# A Minibinder for the Exposed Strand of an Alienimonas Endonuclease-Domain Protein

## The site and the starting scaffold

The target is a putative restriction endonuclease domain-containing protein from Alienimonas. Its binding site poses a mixed problem. Leu20, Val21, Pro22, Leu24, Leu26, Ile59 and Val61 offer a nonpolar surface, while Arg27, Arg45, Arg56, Lys64 and Arg65 bring positive charge. A binder must cover the first without leaving the second unanswered, and a strand running through Val25 and Arg27 also offers its backbone for pairing.

All structures here are modelled, and whether an edit raises, lowers or preserves binding is likewise judged by computation, not measurement.

Target sequence: MFPAAPAAPPAPPQQTARRLVPPLVLRGVSWRSYRELRDDPGNERVRLTYDAASRRLEISVPGKRHENVAELLGYFVAAFGRIRRLNIIPVGSTTWRKADVGGAEGDKAFYVGRSAADLALNGNFPDLDGGDVPPDLVLEVDVTSPGVEKLPIYAGLGVPEVWTWENDVVVARRLGDGGYRVVADSVELPGFPLAFAAELVATRADAATFELEEAFAAHLRADG

The starting binder has 88 residues. Its first and second helices, the loop between them and a short strand face the target; a third helix lies mostly at the margin.

Starting binder sequence: MSEDNKKSAKRLRFLARSYKRARPKDDDVSKEEYEALFDLIDQAIDVMLDDPDIEVILPDPLDLDDLNDSTAEEARKDIEEKLKEIEE

This is the structural model for those sequences.
């Protein structure tokens, strides 16, 4: 049984920073130095956000609540693909990077409407400098960053759509001529119920994960 | 190797060790993720010392207000003492 549409009050603002280690920001970092840090296998658990234009590198780690929100939204994206028969290839928190632009790991990333054969991914990392395509959709939970902003990096990489989660809201952002613009409906996942998905994630503490997944699937089937 | 970079490297390494020791058990970040972060901080210090153009933008040096047990208080005192040594 999934929870009814909640009327819970909004969470208190800015009460708790649950992180004791603030993000580290380095300035003057070359593309070569960024790659050396990123490519070290010991660093796979650490997020590196590099902006080539400013030569700034932000170093951070994700939190468990962060990961849970990202996973739930990813489950809903996958369920949407299955129910609407839209091919979605999830690629997790893969590093997306390009010389002269920078690099970042999204919380989730997806190719949409493509076959695995057509993607012809090179090796273990996508090689955007070598002609691999960027993801069609990136998901970012709590995108606000004190050091290096990811949206300009994704725009330079050519990511057509980014979803951001903040304060229990999912916002779809579509790449245009001047960067990203908020859109009411996803272009990559037409008809995806952004507001309903956000409501389910916001109530995650009140339900089992399978109940949230079942509620999402039922919503999509009733719509169809 | 600028003297400012050497001082920043000492501070950063000390902060990383201090956070590793003072980490509260209920922190949102797992022990393994903290260890990976601290190892990368050591690598970043090495990169910084080898490249004079790199500058570290340090966070506020100590935010221990969220640590509220006796282990945290001992770590806080040790951090404060060692930072005085580094600055002298």
């Amino acid at each position: 049984m999934f929870p009814a549409a909640p009327a819970a009050p909004p969470a208190p603002p800015q009460q708790t920073a649950r992180r004791l280690v603030p993000p580290l920001v380095l300035r003057g970092v070359s593309w070569r130095s960024y790659r050396e840090l990123r490519d070290d296998p010991g660093n796979e658990r650490v997020r590196l956000t590099y902006d080539a234009a400013s030569r700034r590198l932000e170093i951070s780690v994700p939190g468990k609540r962060h990961e849970n929100v990202a996973e739930l939204l990813g489950y809903f994206v996958a369920a949407f693909g299955r129910i609407r028969r839209l091919n979605i290839i999830p690629v997790g928190s893969t590093t997306w990077r390009k010389a002269d632009v920078g690099g970042a790991e999204g919380d989730k990333a997806f190719y949409v409407g493509r076959s695995a054969a057509d993607l012809a991914l090179n090796g273990n990392f996508p090689d955007l400098d070598g002609g691999d395509v960027p993801p069609d959709l990136v998901l970012e939970v709590d995108v606000t960053s004190p050091g290096v902003e990811k949206l300009p990096i994704y725009a330079g990489l050519g990511v057509p759509e980014v979803w951001t989660w903040e304060n229990d809201v999912v916002v779809a952002r579509r790449l245009g001529d001047g960067g990203y613009r908020v859109v009411a409906d996803s272009v990559e996942l037409p008809g995806f119920p952004l507001a309903f998905a956000a409501e389910l994630v916001a109530t995650r503490a009140d339900a089992a994960t399978f109940e949230l997944e079942e509620a999402f699937a039922a919503h999509l089937r009733a719509d169809g | 190797m600028s003297e400012d970079n050497k001082k920043s490297a000492k501070r950063l390494r000390f902060l990383a060790r201090s956070y590793k020791r003072a980490r509260p058990k209920d922190d949102d970040v797992s022990k393994e993720e903290y260890e990976a972060l601290f190892d990368l901080i050591d690598q970043a210090i090495d990169v910084m010392l080898d490249d004079p153009d790199i500058e570290v933008i340090l966070p506020d040096p100590l935010d221990l207000d969220d640590l509220n047990d006796s282990t945290a208080e001992e770590a806080r005192k040790d951090i404060e003492e060692k930072l005085k040594e580094i600055e002298e």

## The second helix and the pairing strand

The first design carries p.Gln43Met/Asp53Ala/Glu55Leu. Evaluated for its effect on binding, it draws an unfavorable predicted call. In the starting binder, Gln43 on the second helix hydrogen-bonds to target Asp40 and Asn43, and Glu55 on the strand pairs with Arg27 through both backbone and a salt bridge. Asp53 has only slight contact with Gly28. The triple variant yields no reliable model, so its new contacts are unknown. Replacing polar and charged groups with nonpolar ones probably forfeits some of these interactions, though no single edit can be blamed.

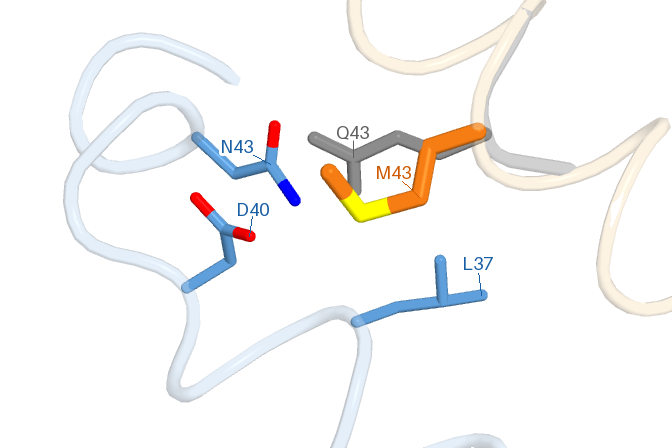
Binder p.Gln43Met near target Leu37, Asp40 and Asn43, with the old side chain gray, the new one orange and the target's residues blue. Dashes in these pictures mark polar contacts in a single prediction; only those that persist from model to model count as bonds in the text.

Next comes p.Ala36Ser/Asp39Asn/Ile57Asp, set against the starting binder: the predicted binding advantage goes to the variant. On the strand, Ile57 merely packs against Arg27. Asp57 forms a salt bridge with that arginine, and its backbone pairs with Val25. Ser36 only grazes the target, and residue 39 has no steady contact before or after. The new charge pairing likely helps, but the edits are not separated. All three enter the working design.

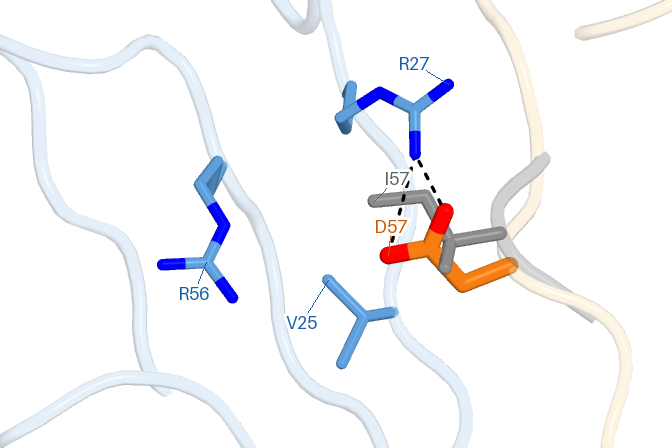
Binder p.Ile57Asp beside target Val25, Arg27 and Arg56.

The design p.Glu33Gln/Asp57Glu has a predicted effect on binding that is neutral against the working design. Glu33, on the second helix, packs on target Arg45 but sits near the like-charged Glu67. Gln33 packs on Val61 instead, and its side chain hydrogen-bonds to the backbone of Pro62. Glu57 keeps the pairing with Val25 while its salt bridge moves from Arg27 to Arg56. Binder Tyr34 loses its packing on Val21. Gains and losses may simply offset each other; neither edit is carried forward.

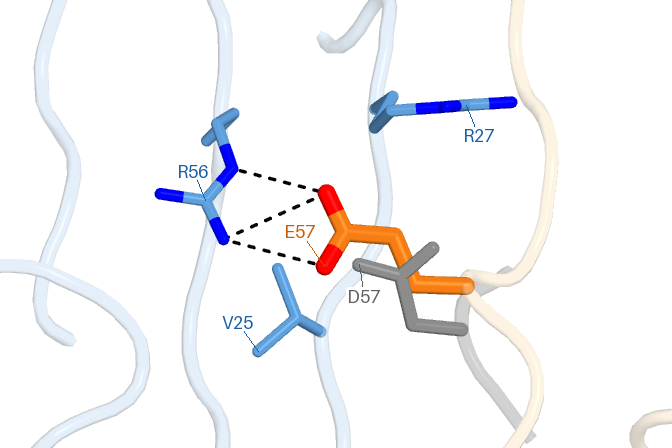
Binder p.Asp57Glu beside target Val25, Arg27 and Arg56.

## The first helix, the acidic loop and their neighbors

For p.Tyr19Met/Asp27Gln/Ser30Asp, the computed verdict is destabilizing for binding. Tyr19, on the first helix, packs across target Leu20, Val21 and Pro22; Met19 keeps only Pro22. In the loop that follows, Asp27 loses its packing on Arg18, and Gln27 makes only slight contact with Lys64. Asp30 lies near Arg45 and Lys64 without firmly engaging either. Neighboring Asp28 also loses contacts with Gly63 and Lys64. The loss of the aromatic ring is a plausible contributor, but the trio cannot be untangled. The working design stands.

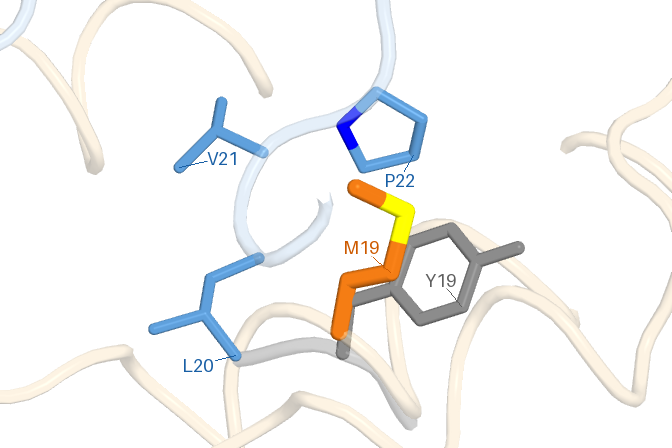
Binder p.Tyr19Met near target Leu20, Val21 and Pro22.

The single edit p.Ser36Leu gives a predicted target affinity far lower than that of the working design. Ser36 lies on the second helix, lightly touching target Gly42, Asn43, Arg45 and Val46. With Leu36 there is no trustworthy model of the complex. A bulkier side chain that cannot hydrogen-bond probably suits this largely polar patch poorly. Serine stays.

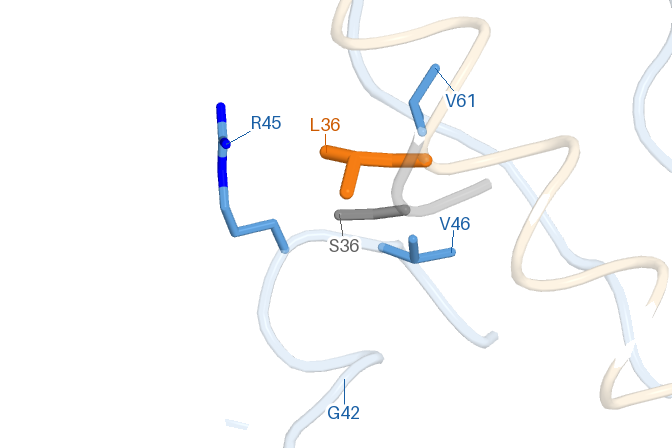
Binder p.Ser36Leu near target Gly42, Arg45, Val46 and Val61.

With p.Asp28Gln/Val29Ser/Tyr34Ile/Glu55Gln, the modelled complex suggests looser binding than in the working design. Asp28 packs on Gly63 and Lys64, pairs with Lys64 through its backbone, and hydrogen-bonds through its side chain to the backbones of Lys64 and Arg65. Gln28 scarcely touches Lys64. Ser29 loses Val61, and Ile34 loses both Val21 and the hydrogen bond to the backbone of Leu20. Gln55 still pairs with and hydrogen-bonds to Arg27, but without a salt bridge. Weaker charge complementarity may contribute to the combined loss. None of the four is kept.

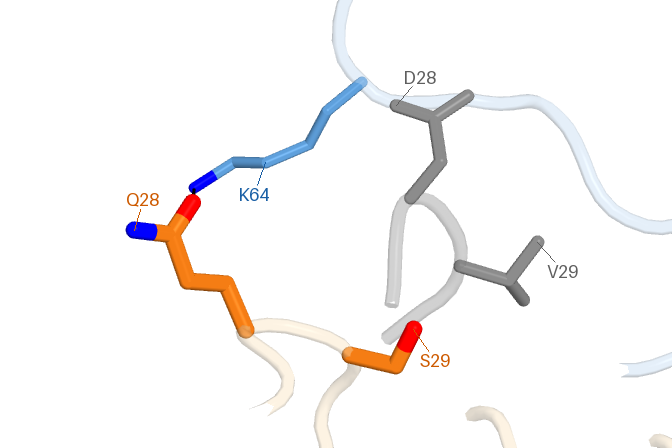
Binder p.Asp28Gln/Val29Ser near target Lys64, with the old binder laid onto the new pose.

## The second helix, the first loop and the third helix

The pair p.Glu33Gln/Val47Ile is evaluated for its effect on binding, and the predicted call is favorable. Gln33 again trades Arg45 for Val61 and a side-chain hydrogen bond to the backbone of Pro62, leaving the like charge of Glu67 unopposed by another acid. Farther along the helix, Val47 only brushes target Ser33, whereas Ile47 packs on target Leu37. The larger nonpolar side chain probably helps there, although its share is not isolated. Both edits join the working design.

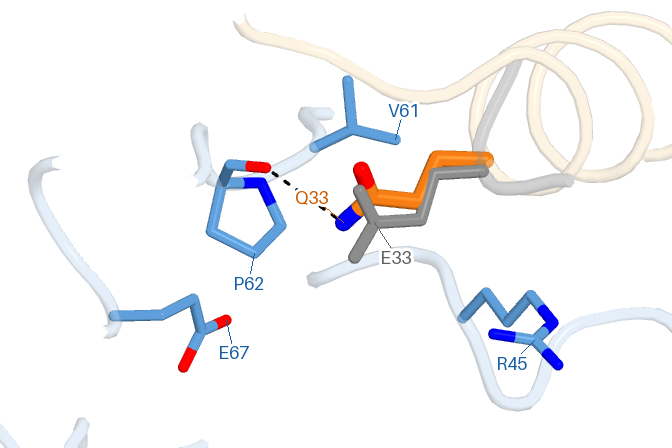
Binder p.Glu33Gln near target Arg45, Val61, Pro62 and Glu67.

For p.Pro24Leu/Asp28Asn/Glu32Met, compared with the working design, the predicted binding advantage lies heavily with the working design. Pro24, near the end of the first helix, packs on target Leu20; Leu24 has no steady contact. Asn28 keeps its hydrogen bonds to Lys64 and Arg65 but loses packing on Ala17, Lys64 and Arg65. Met32 gains packing on Arg45. Tyr34 and Pro59 also lose contacts, with Leu20 and Pro22 respectively. Removing two negative charges beside a basic surface is a likely cost, but the three edits remain entangled. None advances.

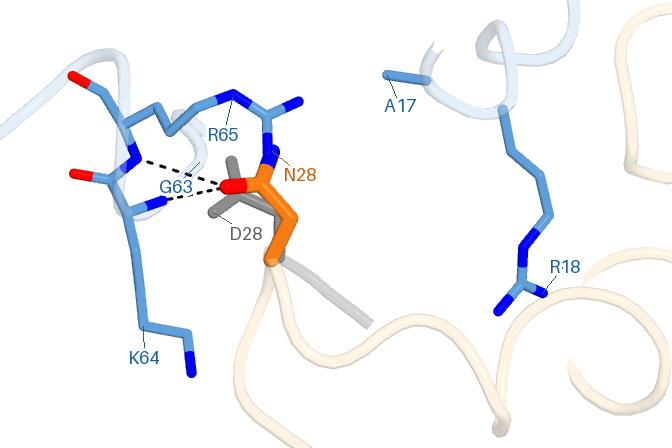
Binder p.Asp28Asn near target Ala17, Arg18, Gly63, Lys64 and Arg65.

The predicted effect of p.Asp66Tyr on binding, judged against the working design, is an improvement. Residue 66 is on the third helix, where Asp66 lightly touches target Arg18 and Tyr66 lightly touches Leu20. The model also shows Asp27 forming a salt bridge with Arg65 and Ser36 hydrogen-bonding to the backbone of Gly42, while Tyr19 and Pro24 lose packing on Leu20. Tyrosine's own contacts are too slight to explain the gain. It is carried forward.

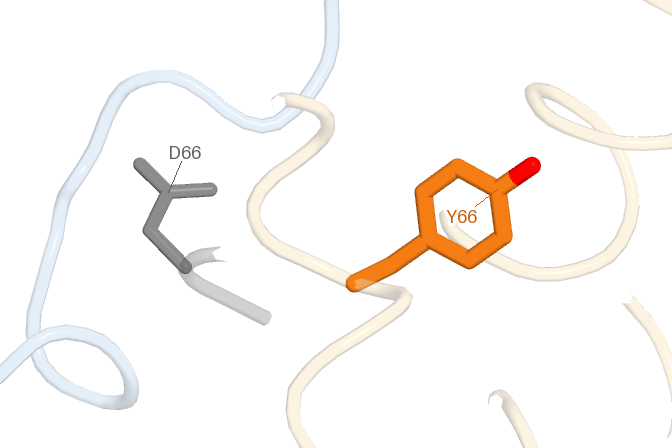
Binder p.Asp66Tyr, with the old binder laid onto the new pose and no target residue close enough to be drawn.

## The acidic loop, the helix face and the margin

The single edit p.Asp27Tyr is computed to be strongly destabilizing for binding. In the working design, Asp27 forms a salt bridge with target Arg65, and its backbone hydrogen-bonds to Lys64. Tyr27 loses both and only skims Ala17 and Lys64. Asp26 and Asp28 lose packing as well, on Leu20 and Arg65. An uncharged ring probably cannot replace an acid beside these basic residues. Asp27 remains.

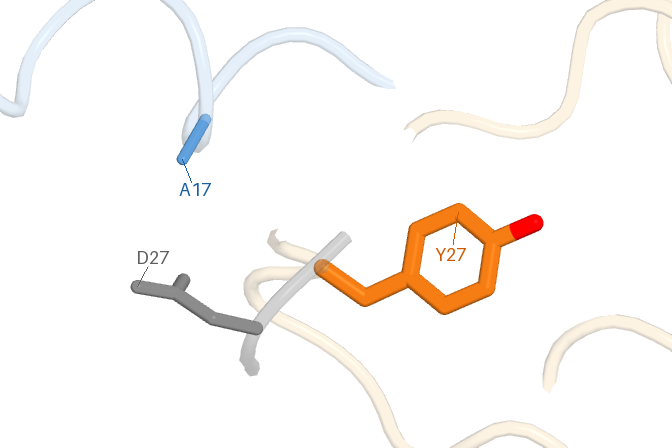
Binder p.Asp27Tyr near target Ala17, with the old binder laid onto the new pose.

With p.Ser36Asp, predicted target affinity is lower than that of the working design. Ser36 now hydrogen-bonds through its side chain to the backbones of Gly42 and Arg45 and packs on Asn43 and Arg45. Asp36 exchanges all this for a salt bridge with Arg45. The added charge apparently does not repay the lost hydrogen bonds and packing. Serine is retained.

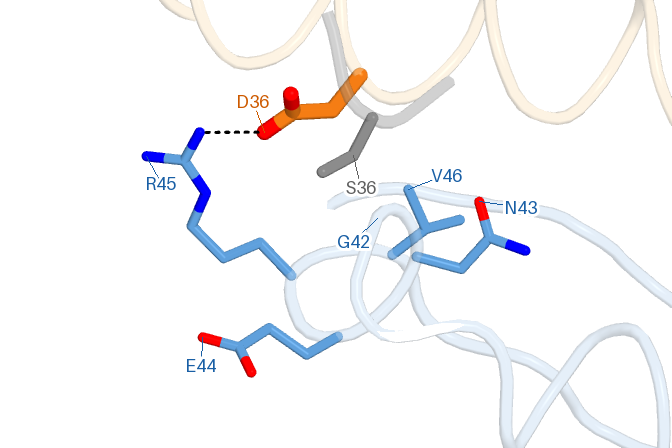
Binder p.Ser36Asp near target Gly42, Asn43, Glu44, Arg45 and Val46.

For p.Asp26Asn/Gln43Glu/Ile54Gln, the modelled complex suggests much looser binding than in the working design. Asn26 still packs on Leu20. Glu43 keeps its hydrogen bond to Asn43 but loses the one to Asp40, which now faces a like charge. Gln54, in the loop before the strand, gains packing on Val29 and hydrogen bonds with Ser30 and Ser33, yet the whole pose shifts. Repulsion between Glu43 and Asp40 is a reasonable suspect, not an isolated cause. The working design is unchanged.

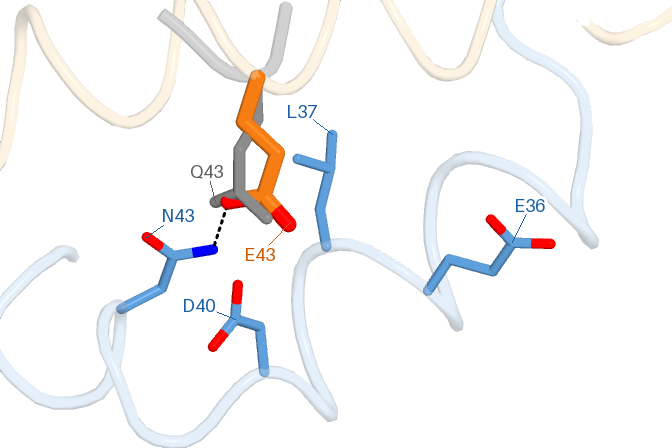
Binder p.Gln43Glu near target Glu36, Leu37, Asp40 and Asn43.

Now p.Asp63Thr is evaluated for its effect on binding, and the predicted call is unfavorable. This third-helix position has no steady target contact with either residue. Elsewhere, Tyr19 regains Leu20 while Asp27 loses its salt bridge with Arg65. The mixed changes do not clearly explain the result. Asp63 stays.

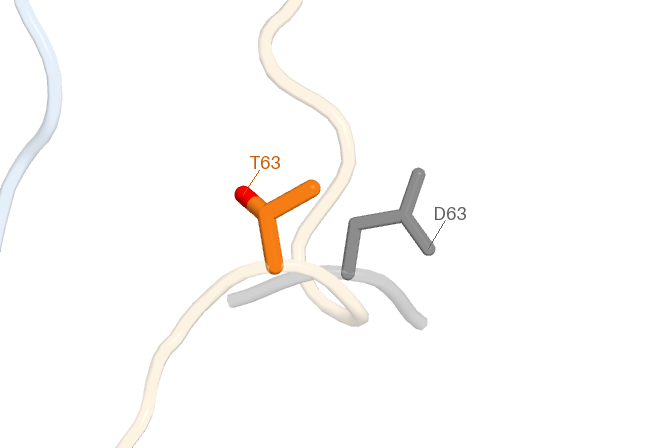
Binder p.Asp63Thr, with no target residue close enough to be drawn.

## The helix core and the outer edges

Comparing p.Leu40Thr/Asp57Glu with the working design gives the working design the predicted binding advantage. Leu40, on the second helix, packs on target Asn43, Val46, Leu48 and Ile59. Thr40 adds a side-chain hydrogen bond to Asn43 but loses Leu48. Glu57 keeps its backbone pairing and reaches both Arg27 and Arg56. The pose shifts, and Asp27 loses its salt bridge. Less nonpolar coverage at position 40 may matter, but the pair is not resolved. Neither edit is adopted.

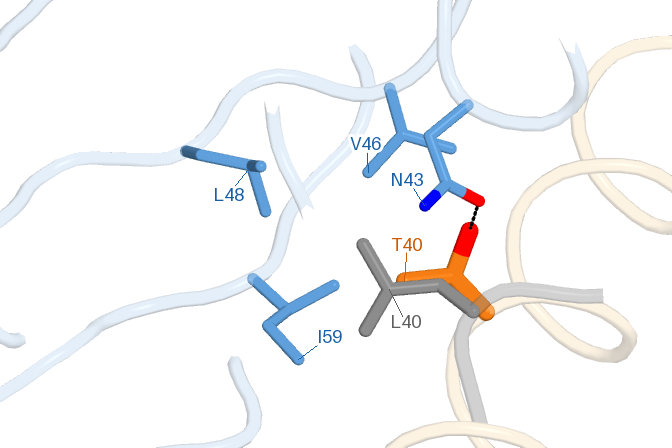
Binder p.Leu40Thr near target Asn43, Val46, Leu48 and Ile59.

The predicted effect of p.Gln33Glu/Ala44Leu on binding is a large reduction against the working design. Glu33 loses the hydrogen bond to the backbone of Pro62 and again sits near Glu67. Leu44, on the second helix, packs on target Leu26 and Ile59, where Ala44 makes only slight contact. Asp27 and Asp28 lose their salt bridges with Arg65. The returning like charge may hurt, but the design cannot say how much Leu44 contributes. Gln33 and Ala44 remain.

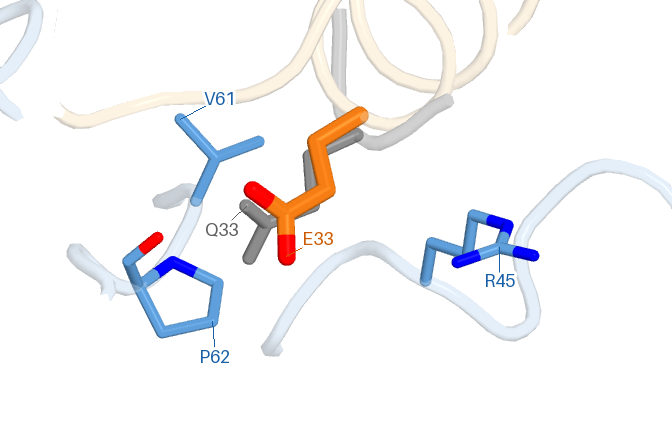
Binder p.Gln33Glu near target Arg45, Val61 and Pro62.

The combination p.Phe14Gly/Leu40Thr/Ala44Leu/Asp57Glu is computed to be stabilizing for binding. Residue 14, on the first helix, has no steady target contact before or after. Thr40 hydrogen-bonds to Asn43 and still packs on Ile59, while Leu44 packs on Leu26. Glu57 pairs with Val25 and forms its salt bridge with Arg56. Binder Ile54 also gains packing on Leu26 and Val29. Leu44 may restore nonpolar coverage that Thr40 gives up; the group does not prove it. All four edits enter the working design.

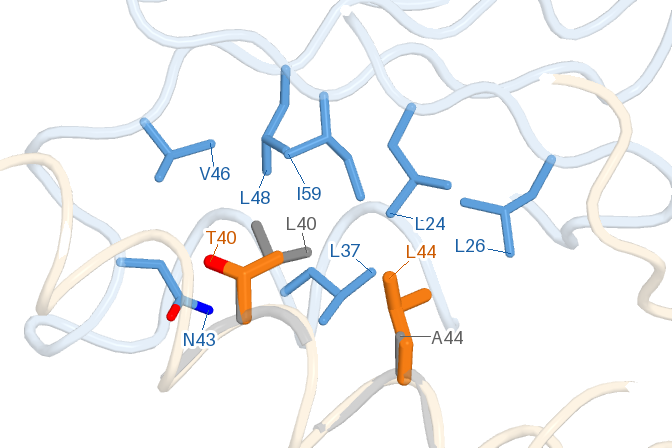
Binder p.Leu40Thr/Ala44Leu near target Leu24, Leu26, Leu37, Asn43, Val46, Leu48 and Ile59.

With p.Ala22Tyr/Asp69Ser, predicted target affinity is lower than that of the working design. Ala22, on the first helix, grazes Leu20, and Asp69, in a loop, grazes Thr16; their replacements hold no steady contact. Tyr19 loses its side-chain hydrogen bond to the backbone of Pro22, and Asp27 its salt bridge with Arg65. Tyrosine's bulk may disturb the first helix, but the contacts do not settle the matter. Neither edit is kept.

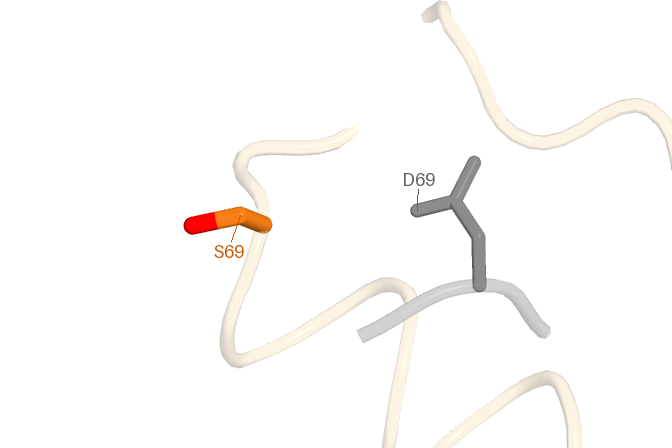
Binder p.Asp69Ser, with the old binder laid onto the new pose and no target residue close enough to be drawn.

The best design is therefore the one completed by p.Phe14Gly/Leu40Thr/Ala44Leu/Asp57Glu, on top of the earlier retained edits. It is predicted to bind far better than the starting binder.

Final binder sequence: MSEDNKKSAKRLRGLARSYKRARPKDDDVSKEQYESLFNTIDQLIDIMLDDPDIEVELPDPLDLDYLNDSTAEEARKDIEEKLKEIEE

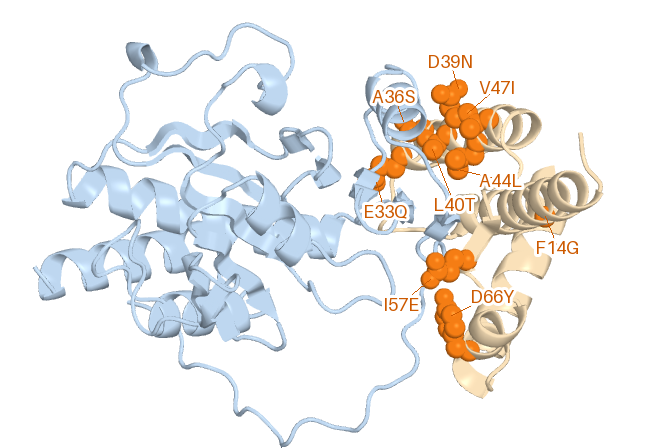
The whole final complex, with the target pale blue, the binder pale orange and the side chains that differ from the start shown as orange spheres.

## What this target wants from a binder

The predictions favor an acidic loop against Lys64 and Arg65. Asp27 has the clearest support, since tyrosine alone is costly there; Asp28 is also worth keeping, though its replacements were tested only in company. On the strand, they favor Glu55 opposite Arg27 and an acid at position 57, where aspartate and glutamate can both serve, depending on the accompanying edits.

On the second helix, position 36 calls for a small, polar serine: leucine and aspartate each lower predicted binding on their own. Gln43 suits Asp40 and Asn43 better than methionine or glutamate appears to, and Gln33 seems preferable to an acid near Glu67, but both lessons come from combined edits. Nonpolar side chains at 44 and 47 can cover Leu26 and Leu37. Leucine at 44 appears in both a poor and a favorable combination, so it is best considered together with threonine at 40.

Tyr19 and Tyr34 are sensible to retain over Leu20, Val21 and Pro22, with Val29 against Val61. What to avoid is uncharged bulk in the acidic loop, new negative charge near Asp40 or Glu67, and the assumption that a residue without contacts is free to change: Asp63 and Tyr66 both matter in the predictions for reasons the contacts do not reveal.